# A nanobody against 6-carboxy-5,6,7,8-tetrahydropterin synthase

A tryptophan on a helix is the landmark of this site on bacterial 6-carboxy-5,6,7,8-tetrahydropterin synthase. Hydrophobic and charged side chains surround it, and the protein's C-terminal strand runs nearby. All the structures and binding outcomes described here are computed, not measured.

Target sequence: MFEAQVRVPLSFSHRLEGFGSESQKVHEHTWDVAVTLATAALDQRGASVDFVGLKKDLAELLEPYQGKFLNDCEAFHELQPTAERIAIWVAEKLEKTYPGLIRAVTVGTGEEWARFILEGS

Starting nanobody: QVQLQESGGGLVQAGGSLRLSCAVSGSISDVTLIDWYRQAPGKQRELVASLFRGRYTNYADSVKGRFTITRDNAKNTVYLQMNSLKPEDTAVYYCHALKFLSDESIDATDYWGQGTQVTVSS

Co-folded model of the target and the binder:
Amino acid sequence: MFEAQVRVPLSFSHRLEGFGSESQKVHEHTWDVAVTLATAALDQRGASVDFVGLKKDLAELLEPYQGKFLNDCEAFHELQPTAERIAIWVAEKLEKTYPGLIRAVTVGTGEEWARFILEGS
Amino acid sequence: QVQLQESGGGLVQAGGSLRLSCAVSGSISDVTLIDWYRQAPGKQRELVASLFRGRYTNYADSVKGRFTITRDNAKNTVYLQMNSLKPEDTAVYYCHALKFLSDESIDATDYWGQGTQVTVSS
Repeated sequence: MFEAQVRVPLSFSHRLEGFGSESQKVHEHTWDVAVTLATAALDQRGASVDFVGLKKDLAELLEPYQGKFLNDCEAFHELQPTAERIAIWVAEKLEKTYPGLIRAVTVGTGEEWARFILEGS
Repeated sequence: QVQLQESGGGLVQAGGSLRLSCAVSGSISDVTLIDWYRQAPGKQRELVASLFRGRYTNYADSVKGRFTITRDNAKNTVYLQMNSLKPEDTAVYYCHALKFLSDESIDATDYWGQGTQVTVSS
């Protein structure tokens, strides 16, 4: 059993309402979005996953949100963006392309992150 | 647009079993997550069991091995089978669903049921 991970940075800004005066200012973030796959199989080169393809798929998924003020995006109109919500959303979207392979999606920095965990069946 | 209705709660002696049901209006395959939470008097609401896309399950450590979450797509219903019940399992159990607003939107809505009381007597 192997686990393999790709990471793509997500750069954005947002305002968190209801969390005190400091959070009401516009905050700029760069979060890593990391997708962990699990696989039992190796290909002819001894590799368990196509890292280039997975990283490309993840980058394309995040591209519409790069450099955006998320509070103004249609996708976040009624919800404040959180690391937890982004992690769930990425898992939902990539499950269609990688059914049964996703083990976790982690969103945040090296010091503060949220991980959506998908236990195997 | 999603409505959740729990049932199956009640009074049971320690060591007994109950099965909770959460009936989902609309198509259950349209929701990303369906979870069970519980809240005992004077405590914070806590996650009990989670089901992602009808395939992946997670459980709180306190219930692992005793509780099982499943779904029946034909009946649009999620179940929580609770075995080996303990007095500390006494709580109101809530069904929760998370649904993204569209295939192209990261925005999501949370839906909550009204809750069903589970009481475990010693």

Numbering is sequential along each chain, with no antibody scheme applied. The nanobody's CDR3 covers that tryptophan, the target's Trp89, and neighbouring Ile88, while CDR1 touches Ile88, Glu92 and Phe116. CDR2 reaches from the helix to the target's strand and tail. Each mutant is built on the best design so far, which I call the reference.

## The CDR2 and CDR3 hydrophobic contacts

We begin with p.Phe52Leu in CDR2, where the binder's phenylalanine lies against the target's Ala91, Glu92, Phe116 and Leu118. If tested, this mutant should come out behind the reference. The model finds no reliable pose for it, so there are no new contacts to read. Leucine is still hydrophobic, but it probably cannot span helix and strand as the flat ring does.

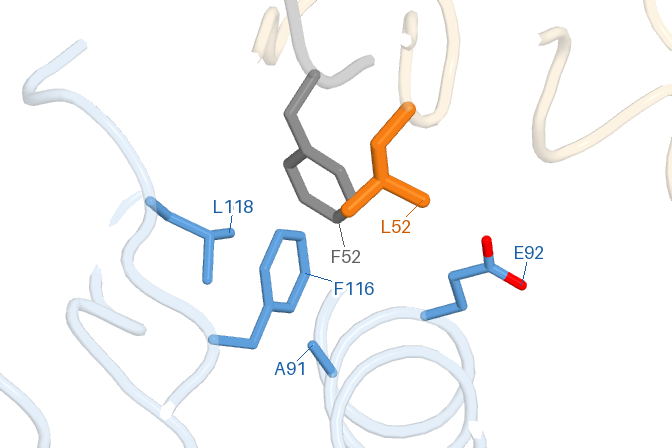
The p.Phe52Leu site, with the old side chain gray, the new one orange, and the target's Ala91, Glu92, Phe116 and Leu118 blue. Each close-up shows one of several predicted models, with close polar atoms joined by dashes; only those that persist from model to model count as bonds in the text.

The mutation p.Phe52Val puts a β-branched side chain against the same four target residues. This mutant's predicted engagement with the target fades, and its placement is uncertain too. Valine is shorter than leucine and would presumably leave more of that surface uncovered.

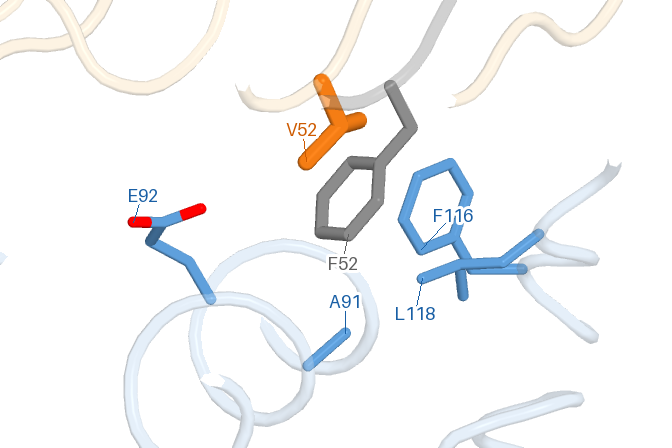
Close-up of p.Phe52Val with the target's Ala91, Glu92, Phe116 and Leu118.

In CDR3, p.Leu98Gly removes a side chain that rests on the target's Ile88. If it is introduced, the predicted verdict for binding is impairment. No dependable complex emerges. Glycine gives up the hydrophobic contact and loosens the backbone, and either could matter.

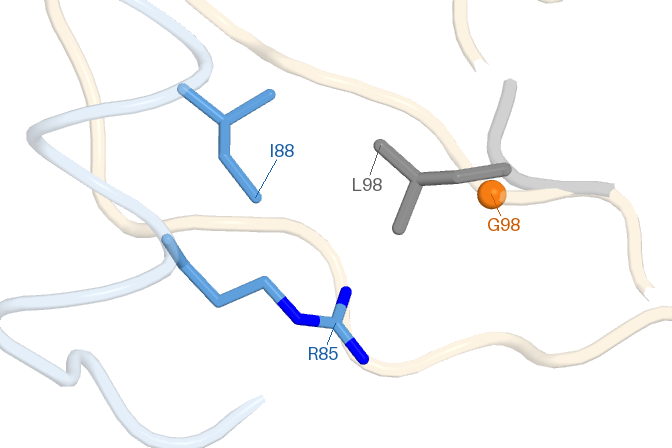
The p.Leu98Gly mutant laid onto the earlier design's pose, with the target's Arg85 and Ile88.

Two residues along, p.Phe100Leu replaces the binder ring that touches the target's Ile88 and Trp89. The computed verdict is detrimental, with no trustworthy docking. I suspect that leucine offers the tryptophan a less complementary surface than a phenyl ring does.

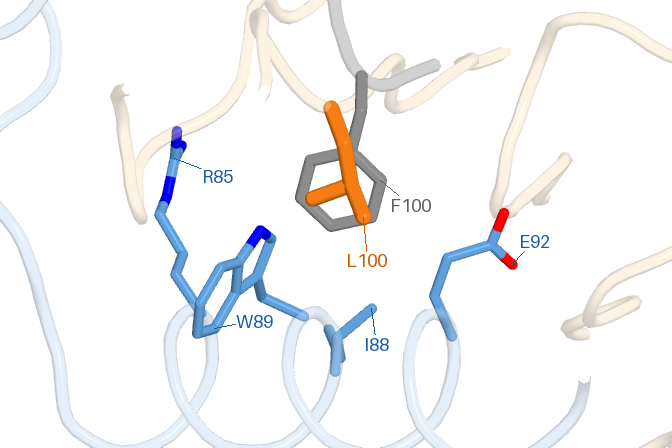
Close-up of p.Phe100Leu with the target's Arg85, Ile88, Trp89 and Glu92.

With p.Phe100Asn, a small polar amide takes that ring's place beside Ile88 and Trp89. This mutant is expected to trail the reference, and its pose is unresolved. Burying an amide costs hydrogen bonds to water, which this nonpolar patch is unlikely to repay.

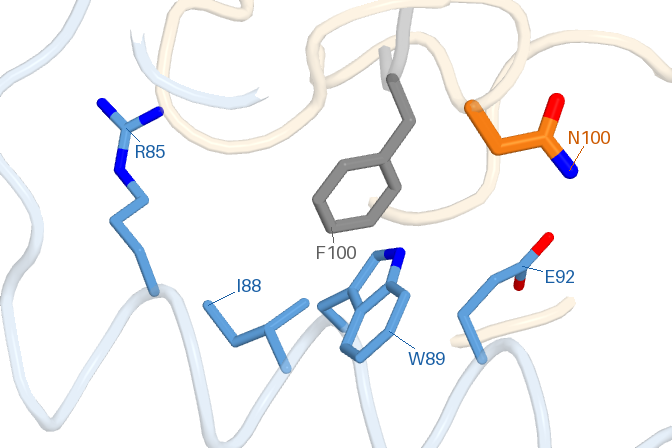
The p.Phe100Asn mutant superposed on the earlier design's pose, with the target's Arg85, Ile88, Trp89 and Glu92.

## CDR1 and the surface around the target's Ile88

The binder's Thr32 in CDR1 sits against the target's Glu92, and p.Thr32Trp swaps it for a large indole. Predicted engagement weakens. The model cannot settle on a binding mode, perhaps because there is too little room between this loop and the helix.

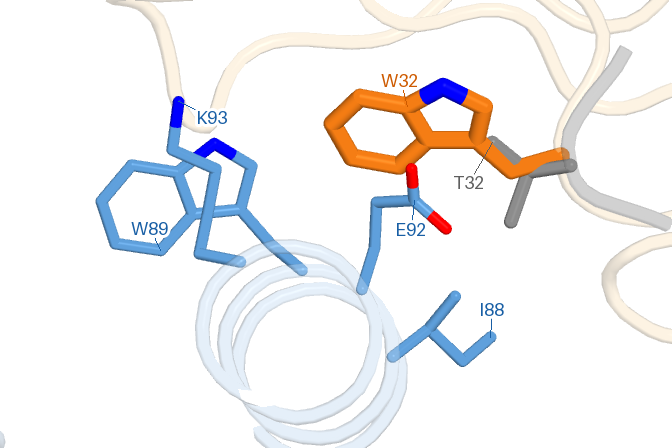
Close-up of p.Thr32Trp with the target's Ile88, Trp89, Glu92 and Lys93.

One mutant combines p.Leu33Val and p.Phe52Gly. The CDR1 leucine touches the target's Ile88 and Phe116, and the CDR2 ring covers Ala91, Glu92, Phe116 and Leu118. Introduced together, the mutations are predicted to impair binding, and no convincing pose remains. Both remove hydrophobic bulk beside Phe116, but the pair cannot tell us what the valine would do alone.

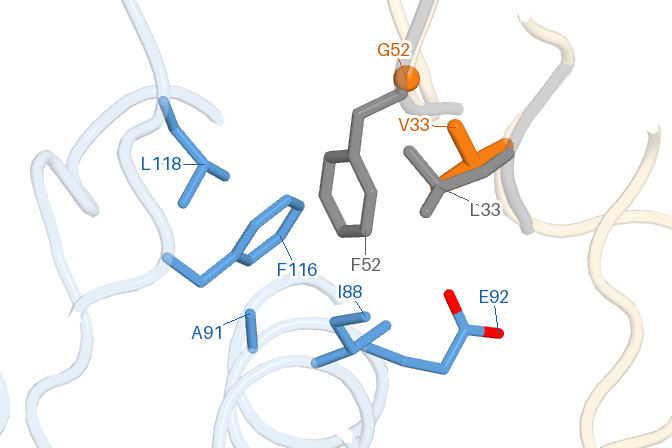
The p.Leu33Val and p.Phe52Gly mutant laid onto the earlier design's pose, with the target's Ile88, Ala91, Glu92, Phe116 and Leu118.

Back in CDR3, p.Leu98Ile exchanges the leucine on the target's Ile88 for its isomer. The model judges this detrimental and gives no secure placement. Size and hydrophobicity hardly change, so the position seems sensitive to shape, with isoleucine branching closer to the backbone.

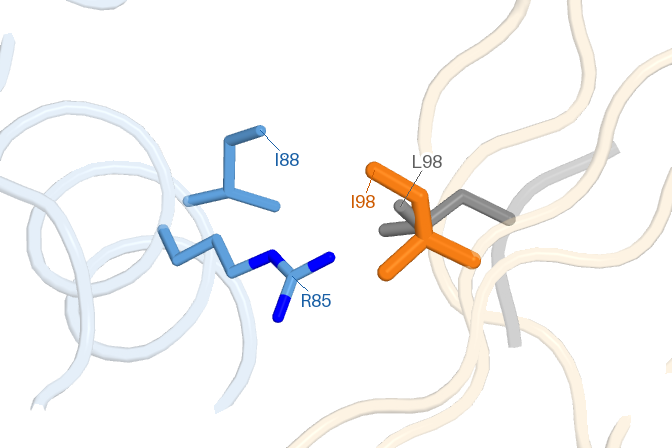
Close-up of p.Leu98Ile with the target's Arg85 and Ile88.

## Along CDR3 and across to CDR2

The mutation p.Asp107Glu lengthens a CDR3 acid that touches the target's Ala75. If tested, it should come out ahead of the reference. The glutamate holds no persistent contact with the target, while the binder's Phe100 now reaches the target's Arg85. A small resettling of the loop is plausible, though the contacts do not establish the cause. This mutant becomes the reference.

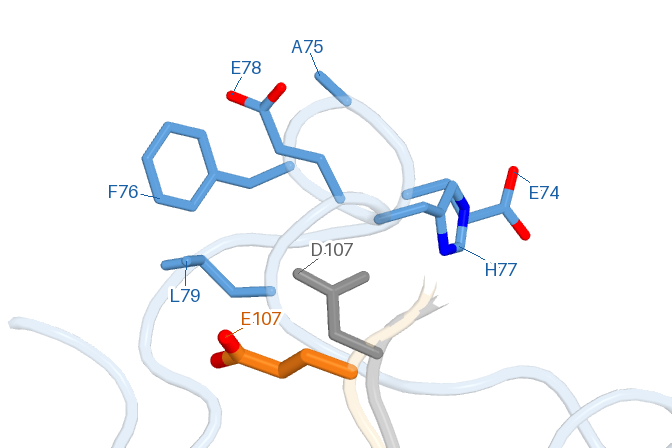
Close-up of p.Asp107Glu with the target's residues Glu74 through Leu79.

In this reference the binder's Leu98 lies against the target's Arg85 as well as Ile88, and p.Leu98Trp enlarges it. Predicted engagement falls sharply, leaving no credible pose. Taken with glycine and isoleucine, the result suggests a space closely fitted to leucine, which an indole would overfill.

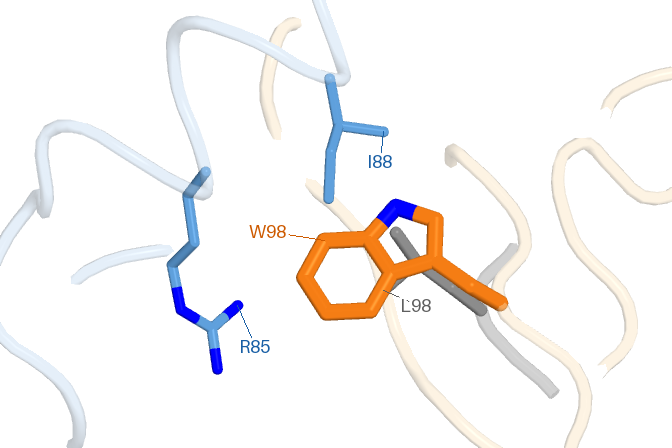
Close-up of p.Leu98Trp with the target's Arg85 and Ile88.

In CDR2, p.Phe52Tyr adds a hydroxyl to the ring lying on the target's Ala91, Glu92, Phe116 and Leu118. The predicted verdict is severe impairment, and the complex is no longer well defined. Aromaticity is evidently not enough. The hydroxyl may clash or be buried without a partner, in a spot that also disfavors smaller side chains.

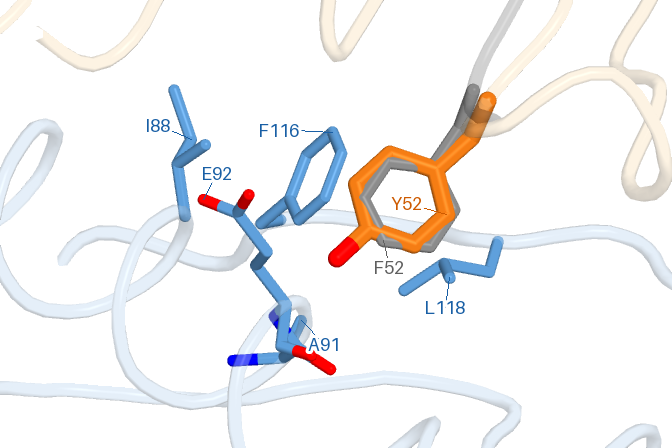
Close-up of p.Phe52Tyr with the target's Ile88, Ala91, Glu92, Phe116 and Leu118.

The binder's Asp103 in CDR3 hydrogen-bonds through its backbone to the target's Lys93, and p.Asp103Arg reverses its charge. By computation the change is detrimental, and the binder's position becomes uncertain. An arginine could make the same backbone bond, so repulsion from the target's Lys93 and nearby Lys96 is the likelier explanation.

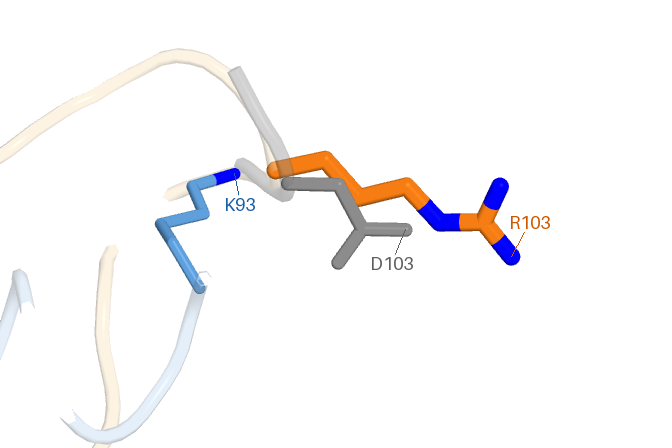
Close-up of p.Asp103Arg with the target's Lys93.

Now p.Phe100Trp and p.Ile106Ala come together in CDR3. The phenylalanine touches the target's Arg85, Ile88 and Trp89. The isoleucine nestles among Tyr65, Pro81, Ile86 and Trp89, and its backbone hydrogen-bonds to Tyr65. This mutant should finish far behind the reference. It yields no reliable pose, and crowding at one position, a cavity at the other, or both could be responsible.

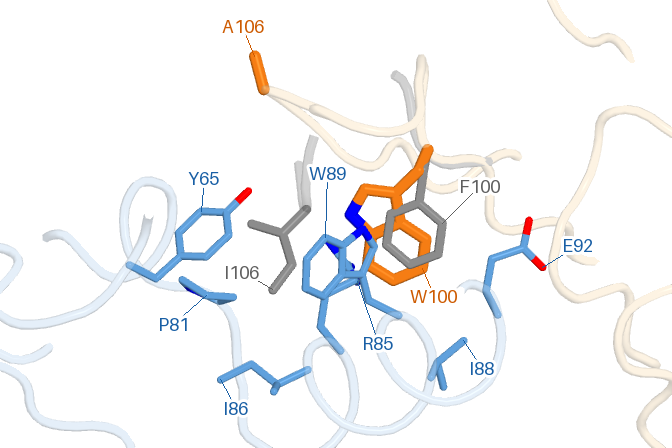
The p.Phe100Trp and p.Ile106Ala mutant laid onto the earlier design's pose, with the target's Tyr65, Pro81, Arg85, Ile86, Ile88, Trp89 and Glu92.

Another pair joins p.Gly54Leu in CDR2 with p.Glu104Asp in CDR3. The glycine has no stable target contact, and the glutamate only grazes the target's Tyr65. Predicted engagement intensifies. Leu54 also lacks a lasting contact, and Asp104 just brushes Tyr65 and Lys93.

The new bonds come from the binder's Thr57, which hydrogen-bonds to the target's Glu119 through both backbone and side chain, and pairs backbone to backbone with Gly120. The effect looks indirect, and neither mutation can be credited alone. Both are carried into the new reference.

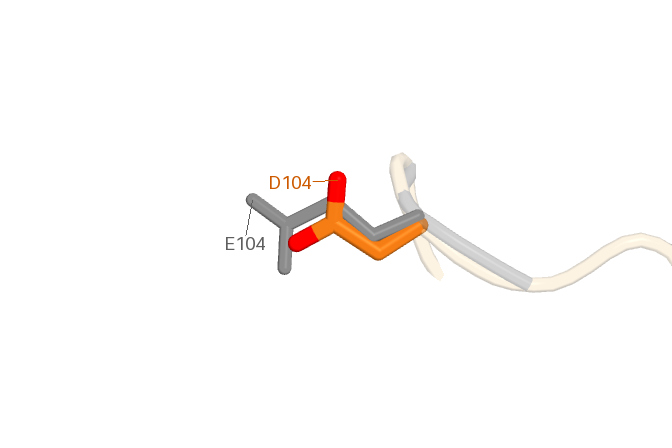
Close-up of p.Glu104Asp, with no target residue near enough to be drawn.

The binder's Asp103 now forms a salt bridge with the target's Lys96 alongside its backbone bond to Lys93, and p.Asp103Glu extends it by one methylene. The predicted verdict for binding is no change. Glutamate keeps both interactions, and the reference stays as it is. Set beside the arginine mutant, this suggests that charge matters more here than exact length.

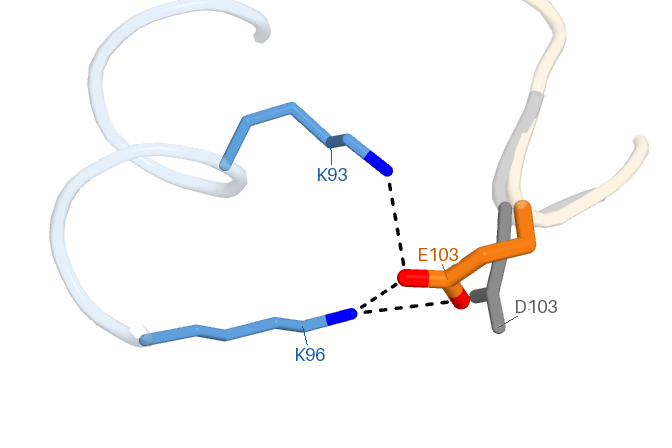
Close-up of p.Asp103Glu with the target's Lys93 and Lys96.

The mutation p.Phe100Val shortens a CDR3 side chain that at this stage touches the target's Arg85, Ile88, Trp89 and Glu92. The model finds it strongly detrimental and cannot place the binder with confidence. Like leucine and asparagine, valine probably falls short of covering this broad patch.

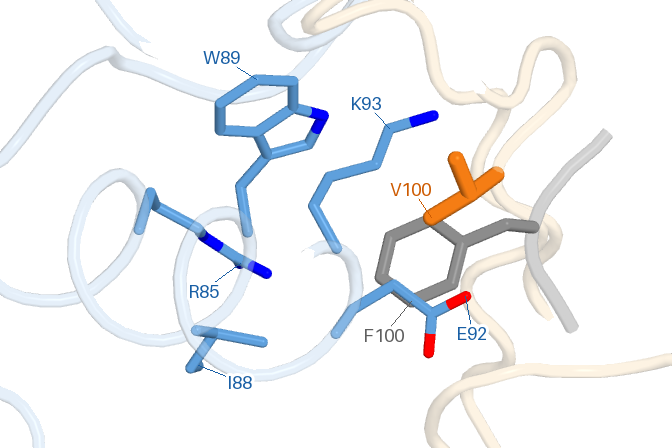
Close-up of p.Phe100Val with the target's Arg85, Ile88, Trp89, Glu92 and Lys93.

## CDR2 along the helix and the target's tail

The binder's Arg53 leans on the target's Glu92 and forms a salt bridge with it, and p.Arg53Leu substitutes an uncharged side chain. If tested, this mutant should come out ahead of the reference. Leucine lies against both Glu92 and Glu95, while the salt bridge goes and the binder's Phe100 loses touch with Glu92.

Exposed salt bridges often contribute little once desolvation is paid for, and leucine may do more by covering the glutamates' aliphatic stems. The mutation is kept in the new reference.

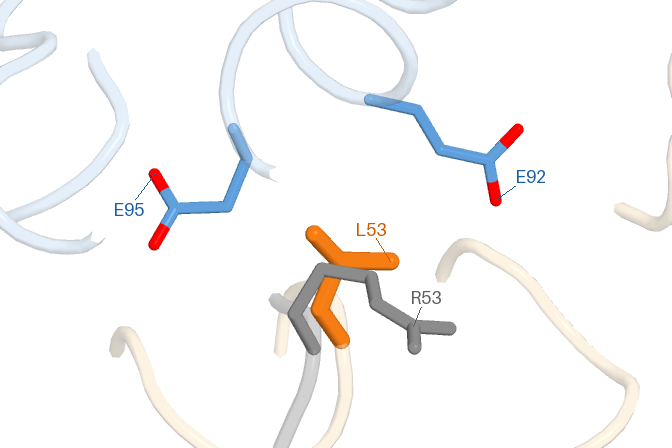
Close-up of p.Arg53Leu with the target's Glu92 and Glu95.

Further along CDR2, p.Thr57His replaces the threonine that hydrogen-bonds to the target's Glu119 and Gly120. Predicted engagement fades. Histidine makes a backbone-to-backbone bond with Glu119 and rests against Gly120, but the side-chain bond to Glu119 and the backbone pairing with Gly120 are gone. The binder's Asn58 also loses its bonds to the backbone of the target's Leu118 and Gly120. The larger ring probably shifts how the tail lies along CDR2.

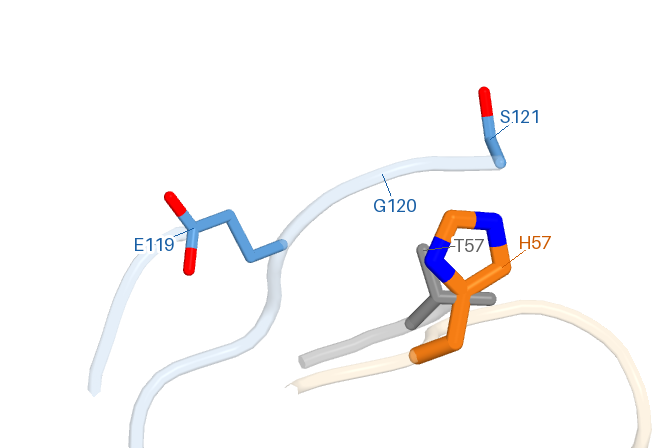
Close-up of p.Thr57His with the target's Glu119, Gly120 and Ser121.

## The assembled interface

The best design overall carries p.Arg53Leu, p.Gly54Leu, p.Glu104Asp and p.Asp107Glu. It is predicted to bind far better than the starting nanobody, although its modelled interface is only moderately confident.

Final nanobody: QVQLQESGGGLVQAGGSLRLSCAVSGSISDVTLIDWYRQAPGKQRELVASLFLLRYTNYADSVKGRFTITRDNAKNTVYLQMNSLKPEDTAVYYCHALKFLSDDSIEATDYWGQGTQVTVSS

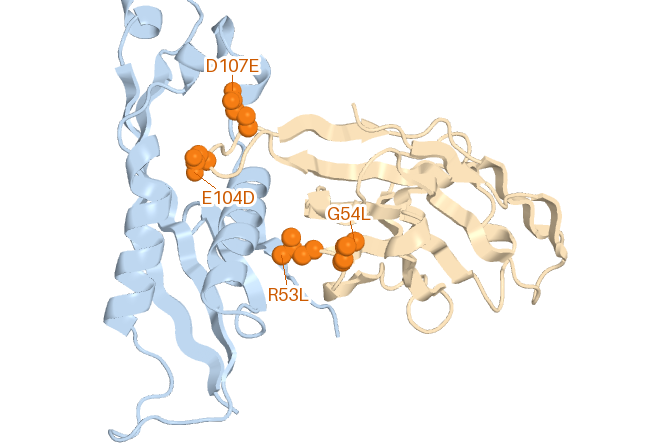
The whole final complex, with the target pale blue, the binder pale orange and the side chains that differ from the start as orange spheres.

## What this target wants from a binder

The predictions favor a closely fitted hydrophobic centre. The binder's Phe52 bridges the helix and the target's Phe116 and Leu118, Leu98 meets Arg85 and Ile88, and Phe100 covers both of those and Trp89. The binder's Leu33 and Ile106 extend this surface, though neither is varied alone.

Around that centre, the models favor an acid at binder position 103 near the target's lysines, leucine at 53 over Glu92 and Glu95, and threonine at 32 and 57 for compact hydrogen bonding. The binder's Asn58 bonds to the backbone of the target's strand and tail. Other polar contacts persist without being tested: the binder's Arg55 and Tyr56 with the target's Glu95, Ser105 with Trp89, and Asp110 with Arg85.

The predictions argue against resizing or reshaping binder positions 52, 98 and 100, even conservatively, and against polar groups at 52 or 100, bulky rings at 32 or 57, and arginine at 103. The computed gains come from the rim, where a change can apparently help even without a steady contact of its own.